The target was an addiction module antitoxin from Gammaproteobacteria, possibly a single domain of it, and the binder was a nanobody. All structures and binding outcomes described here came from computation, and none was measured.

Target sequence: MIVRYSDAFKRQLKRLSRRYRRIRSDVQPLLDQLCDGATPGDRIQVRGHVLYKVRVKNSDATRGKSGGYRIIYYLQTESERLLVAIYSKSDQGDIPHEILLEIIEQDD

Starting nanobody: QVQLQESGGGLVQAGGSLRLSCAASGITSNGPHVAWYRQTPGKQRERIAIIVLRVYSLYVDSVKGRFTISRDDAKNTMYLQMNSLIPEDTAVYYCNLLRVDDGVETHFWGRGTQVTVSS

This is the structural model for those sequences.
């Protein structure tokens, strides 16, 4: 499996990493699962495209508080997974499904 | 109450530049997505630029490379820098905040500002 990172995901990860020092280790288990071909999370279907939304623990947040990360990924091909977005609900509201498709379409 | 006020529109010659501003007040928690729309007579309002998740910008093809959306969170202000203007850019420009709560999308609109590109 090839795991790719959209420009949107990379920019968001960089911004969050200034506040959350352990974000890379928190995300790593998801990356390992995607590399192994697993598709964790809740399915999102938009105009025939299938994305997944995964909740990922934020180890920098207080225990018991909602503040984990939300990660959106896309099954781009049988062998490719694209990380589309990462955000924290305490910092940002959800992304409209049509905007998720626009991020994919404009990613180089 | 969310309130949006655009400024910076006007008449400009083709090839010129304009910078639109949108001052926002009354914004609550959970940072909204910020966007610019434009509308020509007889057509539906179209989104031409949006900032998603504070740091990532998307543009329609007709303005990509010429227009830049930006925001200043300290001032609750967003901007649209418009370069290399052409007559087809003539429109009313609206700023927009999009808040998404539990899958429910709420749009907040400014009154609009006219941009006219001559010759």
């Amino acid at each position: 499996m090839i795991v790719r990172y959209s420009d949107a995901f990379k920019r968001q990860l960089k911004r969050l990493s200034r506040r959350y020092r352990r974000i890379r280790s928190d995300v790593q288990p998801l990356l390992d699962q995607l590399c192994d071909g697993a598709t964790p999370g809740d399915r999102i279907q938009v105009r025939g495209h299938v994305l997944y939304k995964v909740r990922v623990k934020n180890s920098d947040a207080t225990r018991g508080k909602s503040g984990g990360y939300r990660i959106i990924y896309y099954l781009q091909t049988e062998s490719e997974r694209l990380l589309v977005a990462i955000y924290s609900k305490s910092d940002q509201g959800d992304i409209p499904h049509e905007i998720l498709l626009e991020i994919i379409e404009q990613d180089d | 109450q969310v309130q949006l006020q655009e400024s910076g529109g006007g008449l400009v010659q083709a090839g010129g530049s304009l910078r639109l501003s949108c001052a926002a007040s009354g914004i609550t928690s959970n940072g909204p997505h910020v966007a610019w729309y434009r509308q020509t007579p007889g057509k539906q309002r179209e989104r031409i630029a949006i900032i998603v998740l504070r740091v990532y910008s998307l543009y329609v093809d007709s303005v990509k490379g010429r227009f830049t959306i930006s925001r200043d969170d300290a001032k609750n202000t967003m901007y649209l820098q418009m370069n290399s203007l052409i007559p087809e850019d003539t429109a009313v420009y609206y700023c927009n905040l999009l808040r998404v709560d539990d899958g429910v999308e709420t749009h907040f609109w400014g009154r609009g500002t006219q941009v006219t590109v001559s010759s």

Residues are numbered sequentially along each chain, not by an antibody scheme. In the starting design, CDR2 lay across the target's helices. Binder Leu53 through Tyr56 covered the helical face from target Asp7 to Arg15, while binder Val52 and Leu58 met the helix bearing Ile99, Glu102, Ile103 and Gln106. Framework Arg47 formed a salt bridge with target Glu102. CDR1 and CDR3 engaged the target loop from Gln92 to Pro96.

## Candidate 1

Tyr56His/Leu58Ile/Tyr59Val was predicted to impair binding. His56 hydrogen-bonded to target Arg11 and Gln106 but gave up the tyrosine's packing on Asp7 and Ile103. Ile58 only grazed the helix that leucine had rested on, and Val59 lost the backbone hydrogen bond to target Gln106. The new polar contacts apparently did not offset these losses.

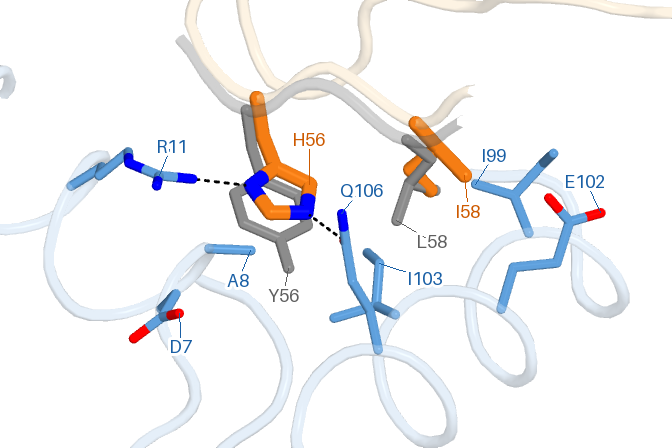
Tyr56His and Leu58Ile near target Ala8, Arg11, Ile103 and Gln106, with old side chains gray, new ones orange and target residues blue. In every panel, a dashed line is a polar contact in that particular model; the description keeps to bonds found in a majority of the models.

## Candidate 2

Gly31His/Tyr59Arg/Leu98Ser was computed to be unfavorable. The backbone hydrogen bonds from position 31 to target Gln92 and from position 59 to target Gln106 both disappeared. Small, polar Ser98 also left target Pro96, which leucine had covered. Any of these could have contributed.

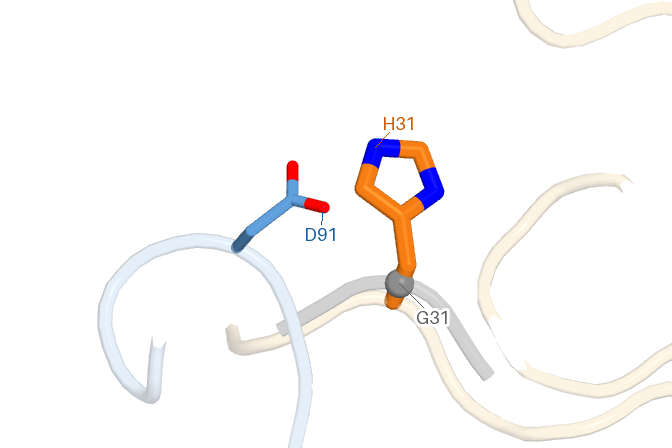
Gly31His beside target Asp91.

## Candidate 3

Ser57Ala was superior by the score and became the working design. Neither residue held a steady contact with the target. Binder Leu53 gained target Ala85 and Tyr56 gained Arg11, but other contacts lapsed, including those of Gly31 and Leu53 with target Gln92. These shifts offered no clear explanation.

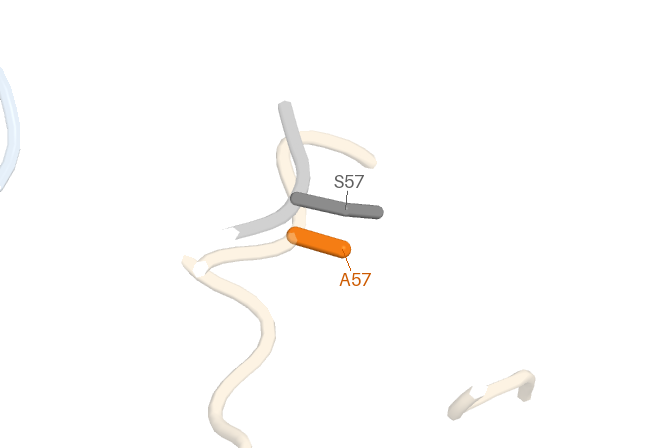
Ser57Ala, with no target residue close enough to draw.

## Candidate 4

Arg54Ser was inferior by the score. Arginine had packed against target Arg15 despite their like charges, whereas serine made only glancing contact with Arg15 and Gln92. In this setting, the lost packing may have outweighed any relief from repulsion.

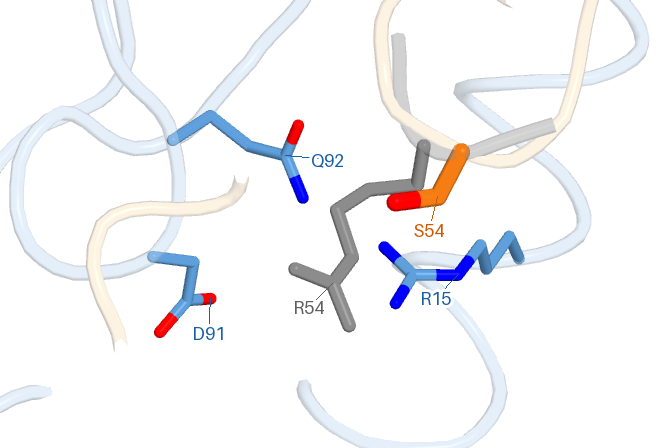
Arg54Ser near target Arg15, Asp91 and Gln92.

## Candidate 5

The prediction for Asn30Tyr/Val55Thr/Leu58Thr was impaired binding. Tyr30 found no steady partner, while Thr55 hydrogen-bonded to target Gln12 and packed on Arg15. However, the shorter Thr58 lost the leucine's packing along target Glu102, Ile103 and Gln106, and binder Tyr59 lost its bond to Gln106. A looser hold on that helix was a plausible cause.

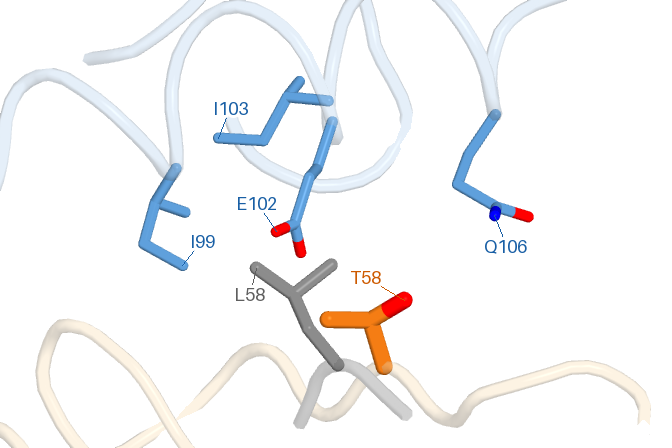
Leu58Thr facing target Ile99, Glu102, Ile103 and Gln106.

## Candidate 6

Asn30Gly/His33Phe/Arg54Gly was computed to be unfavorable. Phe33 traded the histidine's hydrogen bond to the target Asp94 backbone for nonpolar packing on Ile95, Pro96 and Ile99. Gly54 met target Arg15 through a backbone hydrogen bond, and Gly30 had no steady contact. The glycines may have made the loops too flexible, but no replacement could be singled out.

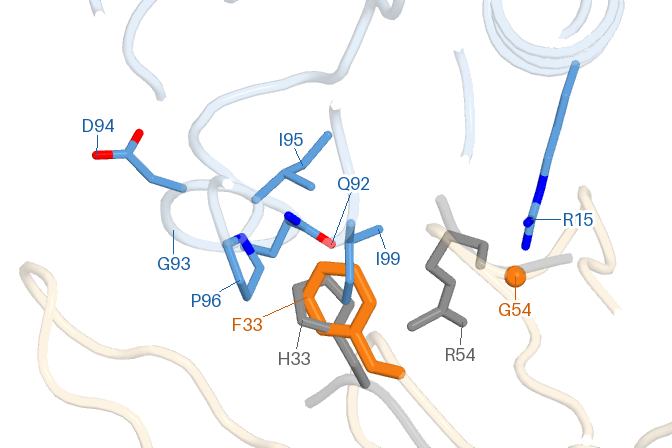
His33Phe and Arg54Gly with target Arg15, the Gln92 to Pro96 loop and Ile99.

## Candidate 7

Val100Tyr left the score about level and was not kept. Tyrosine retained the valine's packing on target Asp94 and Pro96, reached Ile95 and added a main-chain hydrogen bond with Asp94. Binder Asp101 gained a salt bridge to target Lys89, while Val52 lost target Ile99. A broader footprint here brought no net predicted gain.

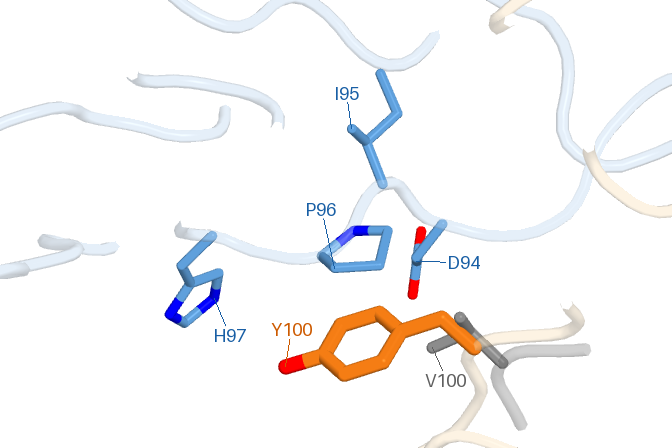
Val100Tyr against target Asp94, Ile95, Pro96 and His97.

## Candidate 8

Gly31Glu was computed to be roughly neutral, so the working design stood. Glycine had only skimmed target Asp91 to Gly93, and glutamate made no steady contact, suggesting that little depended on this position.

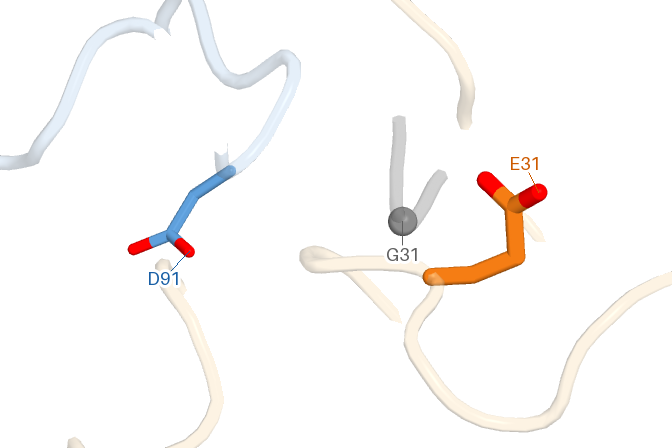
Gly31Glu near target Asp91.

## Candidate 9

His33Phe/Arg54Ser/Val55Ser was predicted to improve binding, and all three replacements entered the working design. Phe33 exchanged the bond to target Asp94 for packing on Ile95 and Pro96, a natural match for a nonpolar ring. Ser54 both packed on and hydrogen-bonded to target Arg15, without the charge conflict. Ser55 had no steady contact, where valine had brushed target Gln12.

Arg54Ser had been unfavorable alone, and His33Phe had appeared in an unfavorable set. The benefit therefore seemed to depend on context and could not be assigned to one replacement.

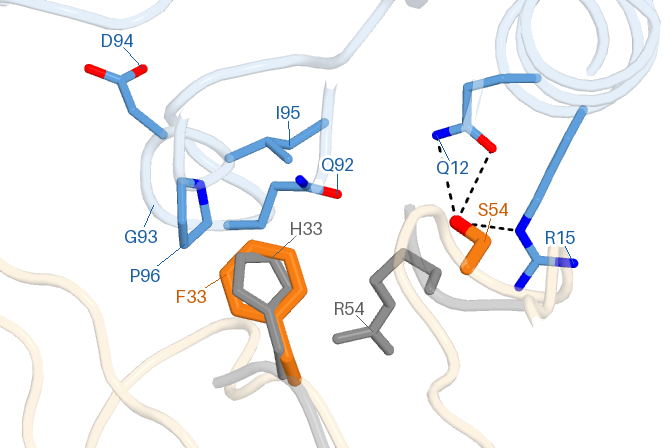
His33Phe and Arg54Ser with target Gln12, Arg15 and the Gln92 to Pro96 loop.

## Candidate 10

Tyr56Pro was far inferior by the score. Tyrosine had lain on target Asp7, Ala8 and Arg11, but with proline the complex could not be placed reliably. Proline removes the aromatic surface and restricts the backbone, either of which might have disrupted the fit of CDR2.

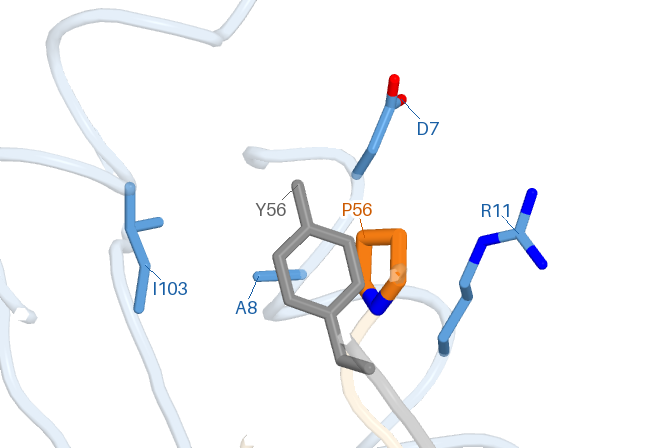
Tyr56Pro near target Asp7, Ala8, Arg11 and Ile103.

## Candidate 11

Phe33Ser was predicted to impair binding. Serine lost the ring's packing on target Ile95 and Pro96, and binder Ser54 came away from target Arg15. New hydrogen bonds to target Gln12 and Gln92 apparently did not compensate, consistent with a need for nonpolar bulk at position 33.

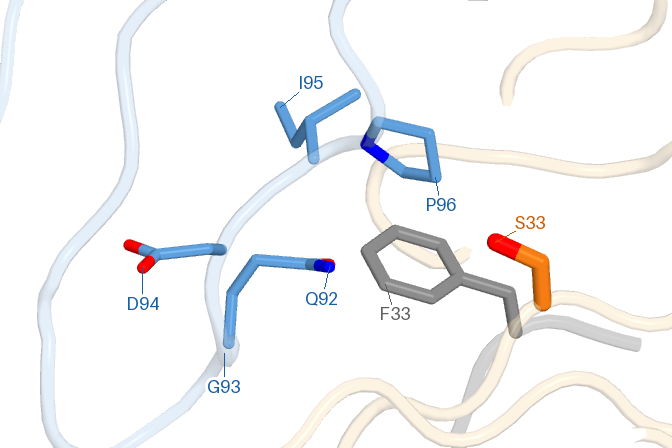
Phe33Ser beside the target loop from Gln92 to Pro96.

## Candidate 12

Tyr56Trp was computed to be unfavorable. Tryptophan packed on target Asp7, Ala8 and Arg11 just as tyrosine had, so the contacts did not explain the difference. Ring size or the missing hydroxyl may have mattered.

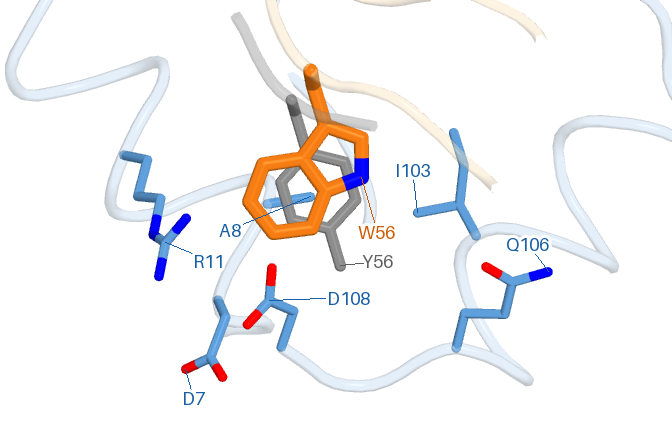
Tyr56Trp among target Asp7, Ala8, Arg11, Ile103 and Gln106.

## Candidate 13

By the score, Glu105Val was inferior. Glutamate had rested on target Pro96, and valine made no steady contact. Although valine is more hydrophobic, it was probably too short to reach the proline ring.

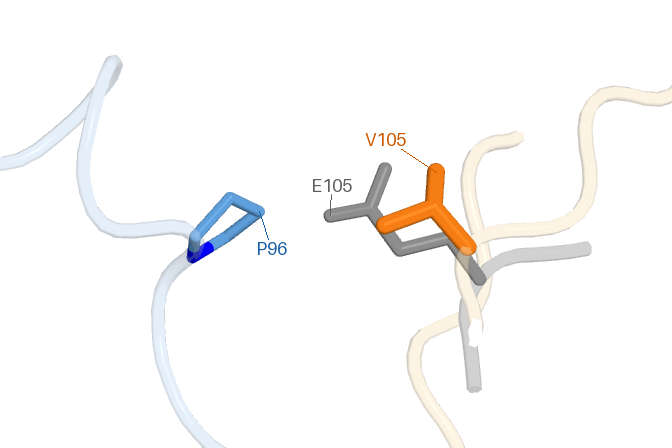
Glu105Val near target Pro96.

## Candidate 14

Gly31Tyr/Tyr56His/Tyr59Asn was predicted to impair binding severely. Tyr31 lost the main-chain hydrogen bond that glycine made with target Asp91 in this working design. His56 kept target Asp7 and Ala8 and hydrogen-bonded to Arg11 instead of packing on it, while Asn59 preserved the backbone bond to Gln106. Binder Ser54 also lost target Arg15. Histidine at 56 had now featured in two unfavorable sets, though never alone.

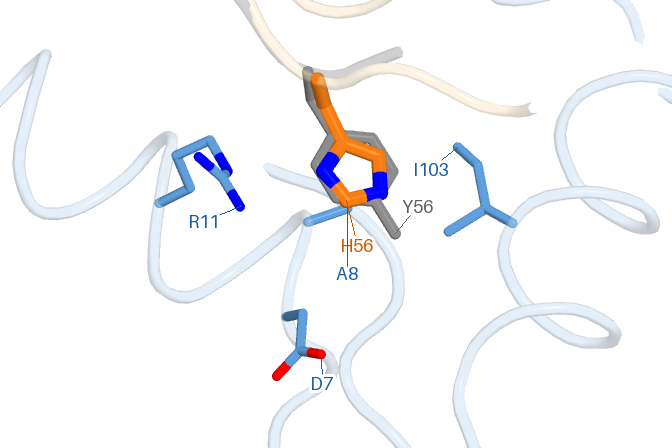
Tyr56His near target Asp7, Ala8, Arg11 and Ile103.

## Candidate 15

Ala57Ser, which restored the starting residue, was computed to be favorable and was carried forward. Position 57 again made no steady contact, but binder Phe33 spread onto target Gly93 and Asp94, and Ser55 packed on target Arg11. Since the opposite replacement had been favorable earlier, any effect was probably indirect and dependent on the surrounding residues.

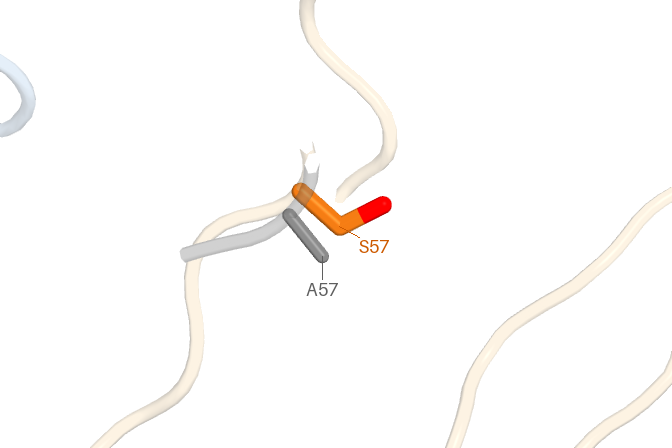
Ala57Ser, with no target residue near enough to be shown.

## Candidate 16

Phe33Ile was inferior by the score. Phenylalanine had covered target Gly93 through Pro96, whereas isoleucine met only Pro96 and Ile99. Hydrogen bonds from binder Val52 to target Gln92 and from Ser54 to target Gln12 were also lost. Hydrophobicity alone seemed insufficient, and the flat ring probably fitted the loop better.

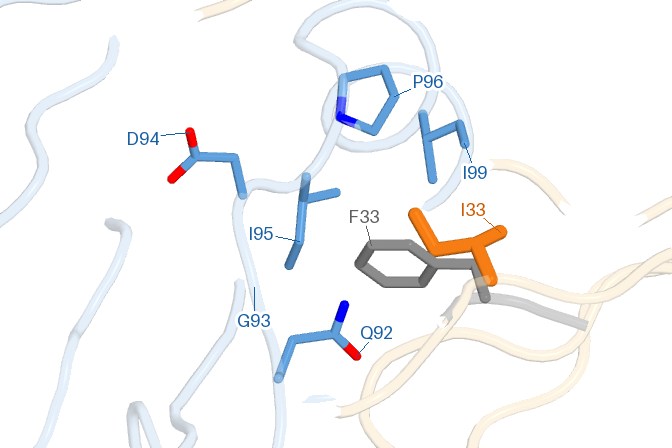
Phe33Ile with the target's Gln92 to Pro96 loop and Ile99.

## Candidate 17

Gly31Ile was predicted to leave binding about the same and was not adopted. Isoleucine packed on target Asp91, which glycine had only grazed. A nonpolar side chain would be expected to gain little from an acidic neighbor.

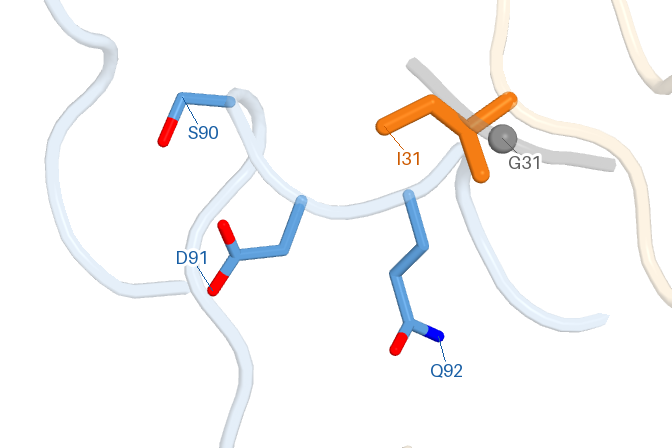
Gly31Ile beside target Ser90, Asp91 and Gln92.

## Candidate 18

Ile50Val was computed to be unfavorable. Shortening the side chain removed a light contact with target Ile99. Binder Leu53 also lost target Ile95 and Glu105 lost Pro96, although Tyr56 gained Ile103. Ile50 may have helped support the neighboring packing.

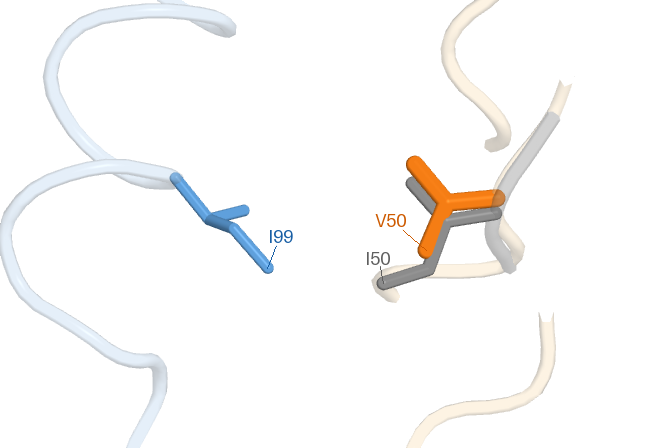
Ile50Val near target Ile99.

## The final design

Candidate 15 was the best overall, far superior to the start by the score and with a confidently predicted interface. Its net replacements were His33Phe/Arg54Ser/Val55Ser.

Final sequence: QVQLQESGGGLVQAGGSLRLSCAASGITSNGPFVAWYRQTPGKQRERIAIIVLSSYSLYVDSVKGRFTISRDDAKNTMYLQMNSLIPEDTAVYYCNLLRVDDGVETHFWGRGTQVTVSS

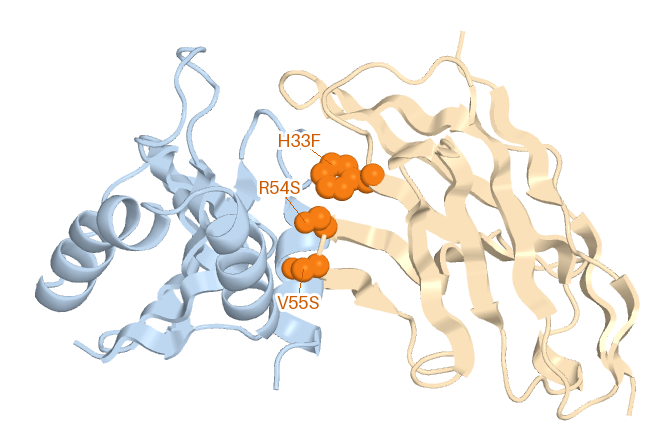
The final complex, with the target pale blue, the binder pale orange and side chains that differ from the start as orange spheres.

## What the predictions favored

On the target loop from Gly93 to Pro96, the predictions favored an aromatic ring at binder position 33, where phenylalanine outperformed serine and isoleucine. Binder Val100 and the long side chain of Glu105 added packing on Pro96.

On the helix bearing target Arg11, Gln12 and Arg15, they favored small polar residues at binder positions 54 and 55, introduced together with Phe33. In the final model both serines hydrogen-bonded to Gln12. Tyrosine was preferred at 56, over target Asp7 and Ala8, while binder Leu53 spanned target Ala8, Gln12, Tyr87 and Ile95.

Along target Ile99 to Gln106, the best model retained nonpolar Ile50, Val52 and Leu58, the Arg47 salt bridge to Glu102 and the Tyr59 backbone bond to Gln106. Several of these were never varied, or were varied only in combination.

The predictions argued against proline above all at 56, and also against tryptophan there, valine at 50 or 105, and Arg54Ser on its own. Extra bulk at 31 or 100 brought no computed benefit, and the preference at 57 depended on context.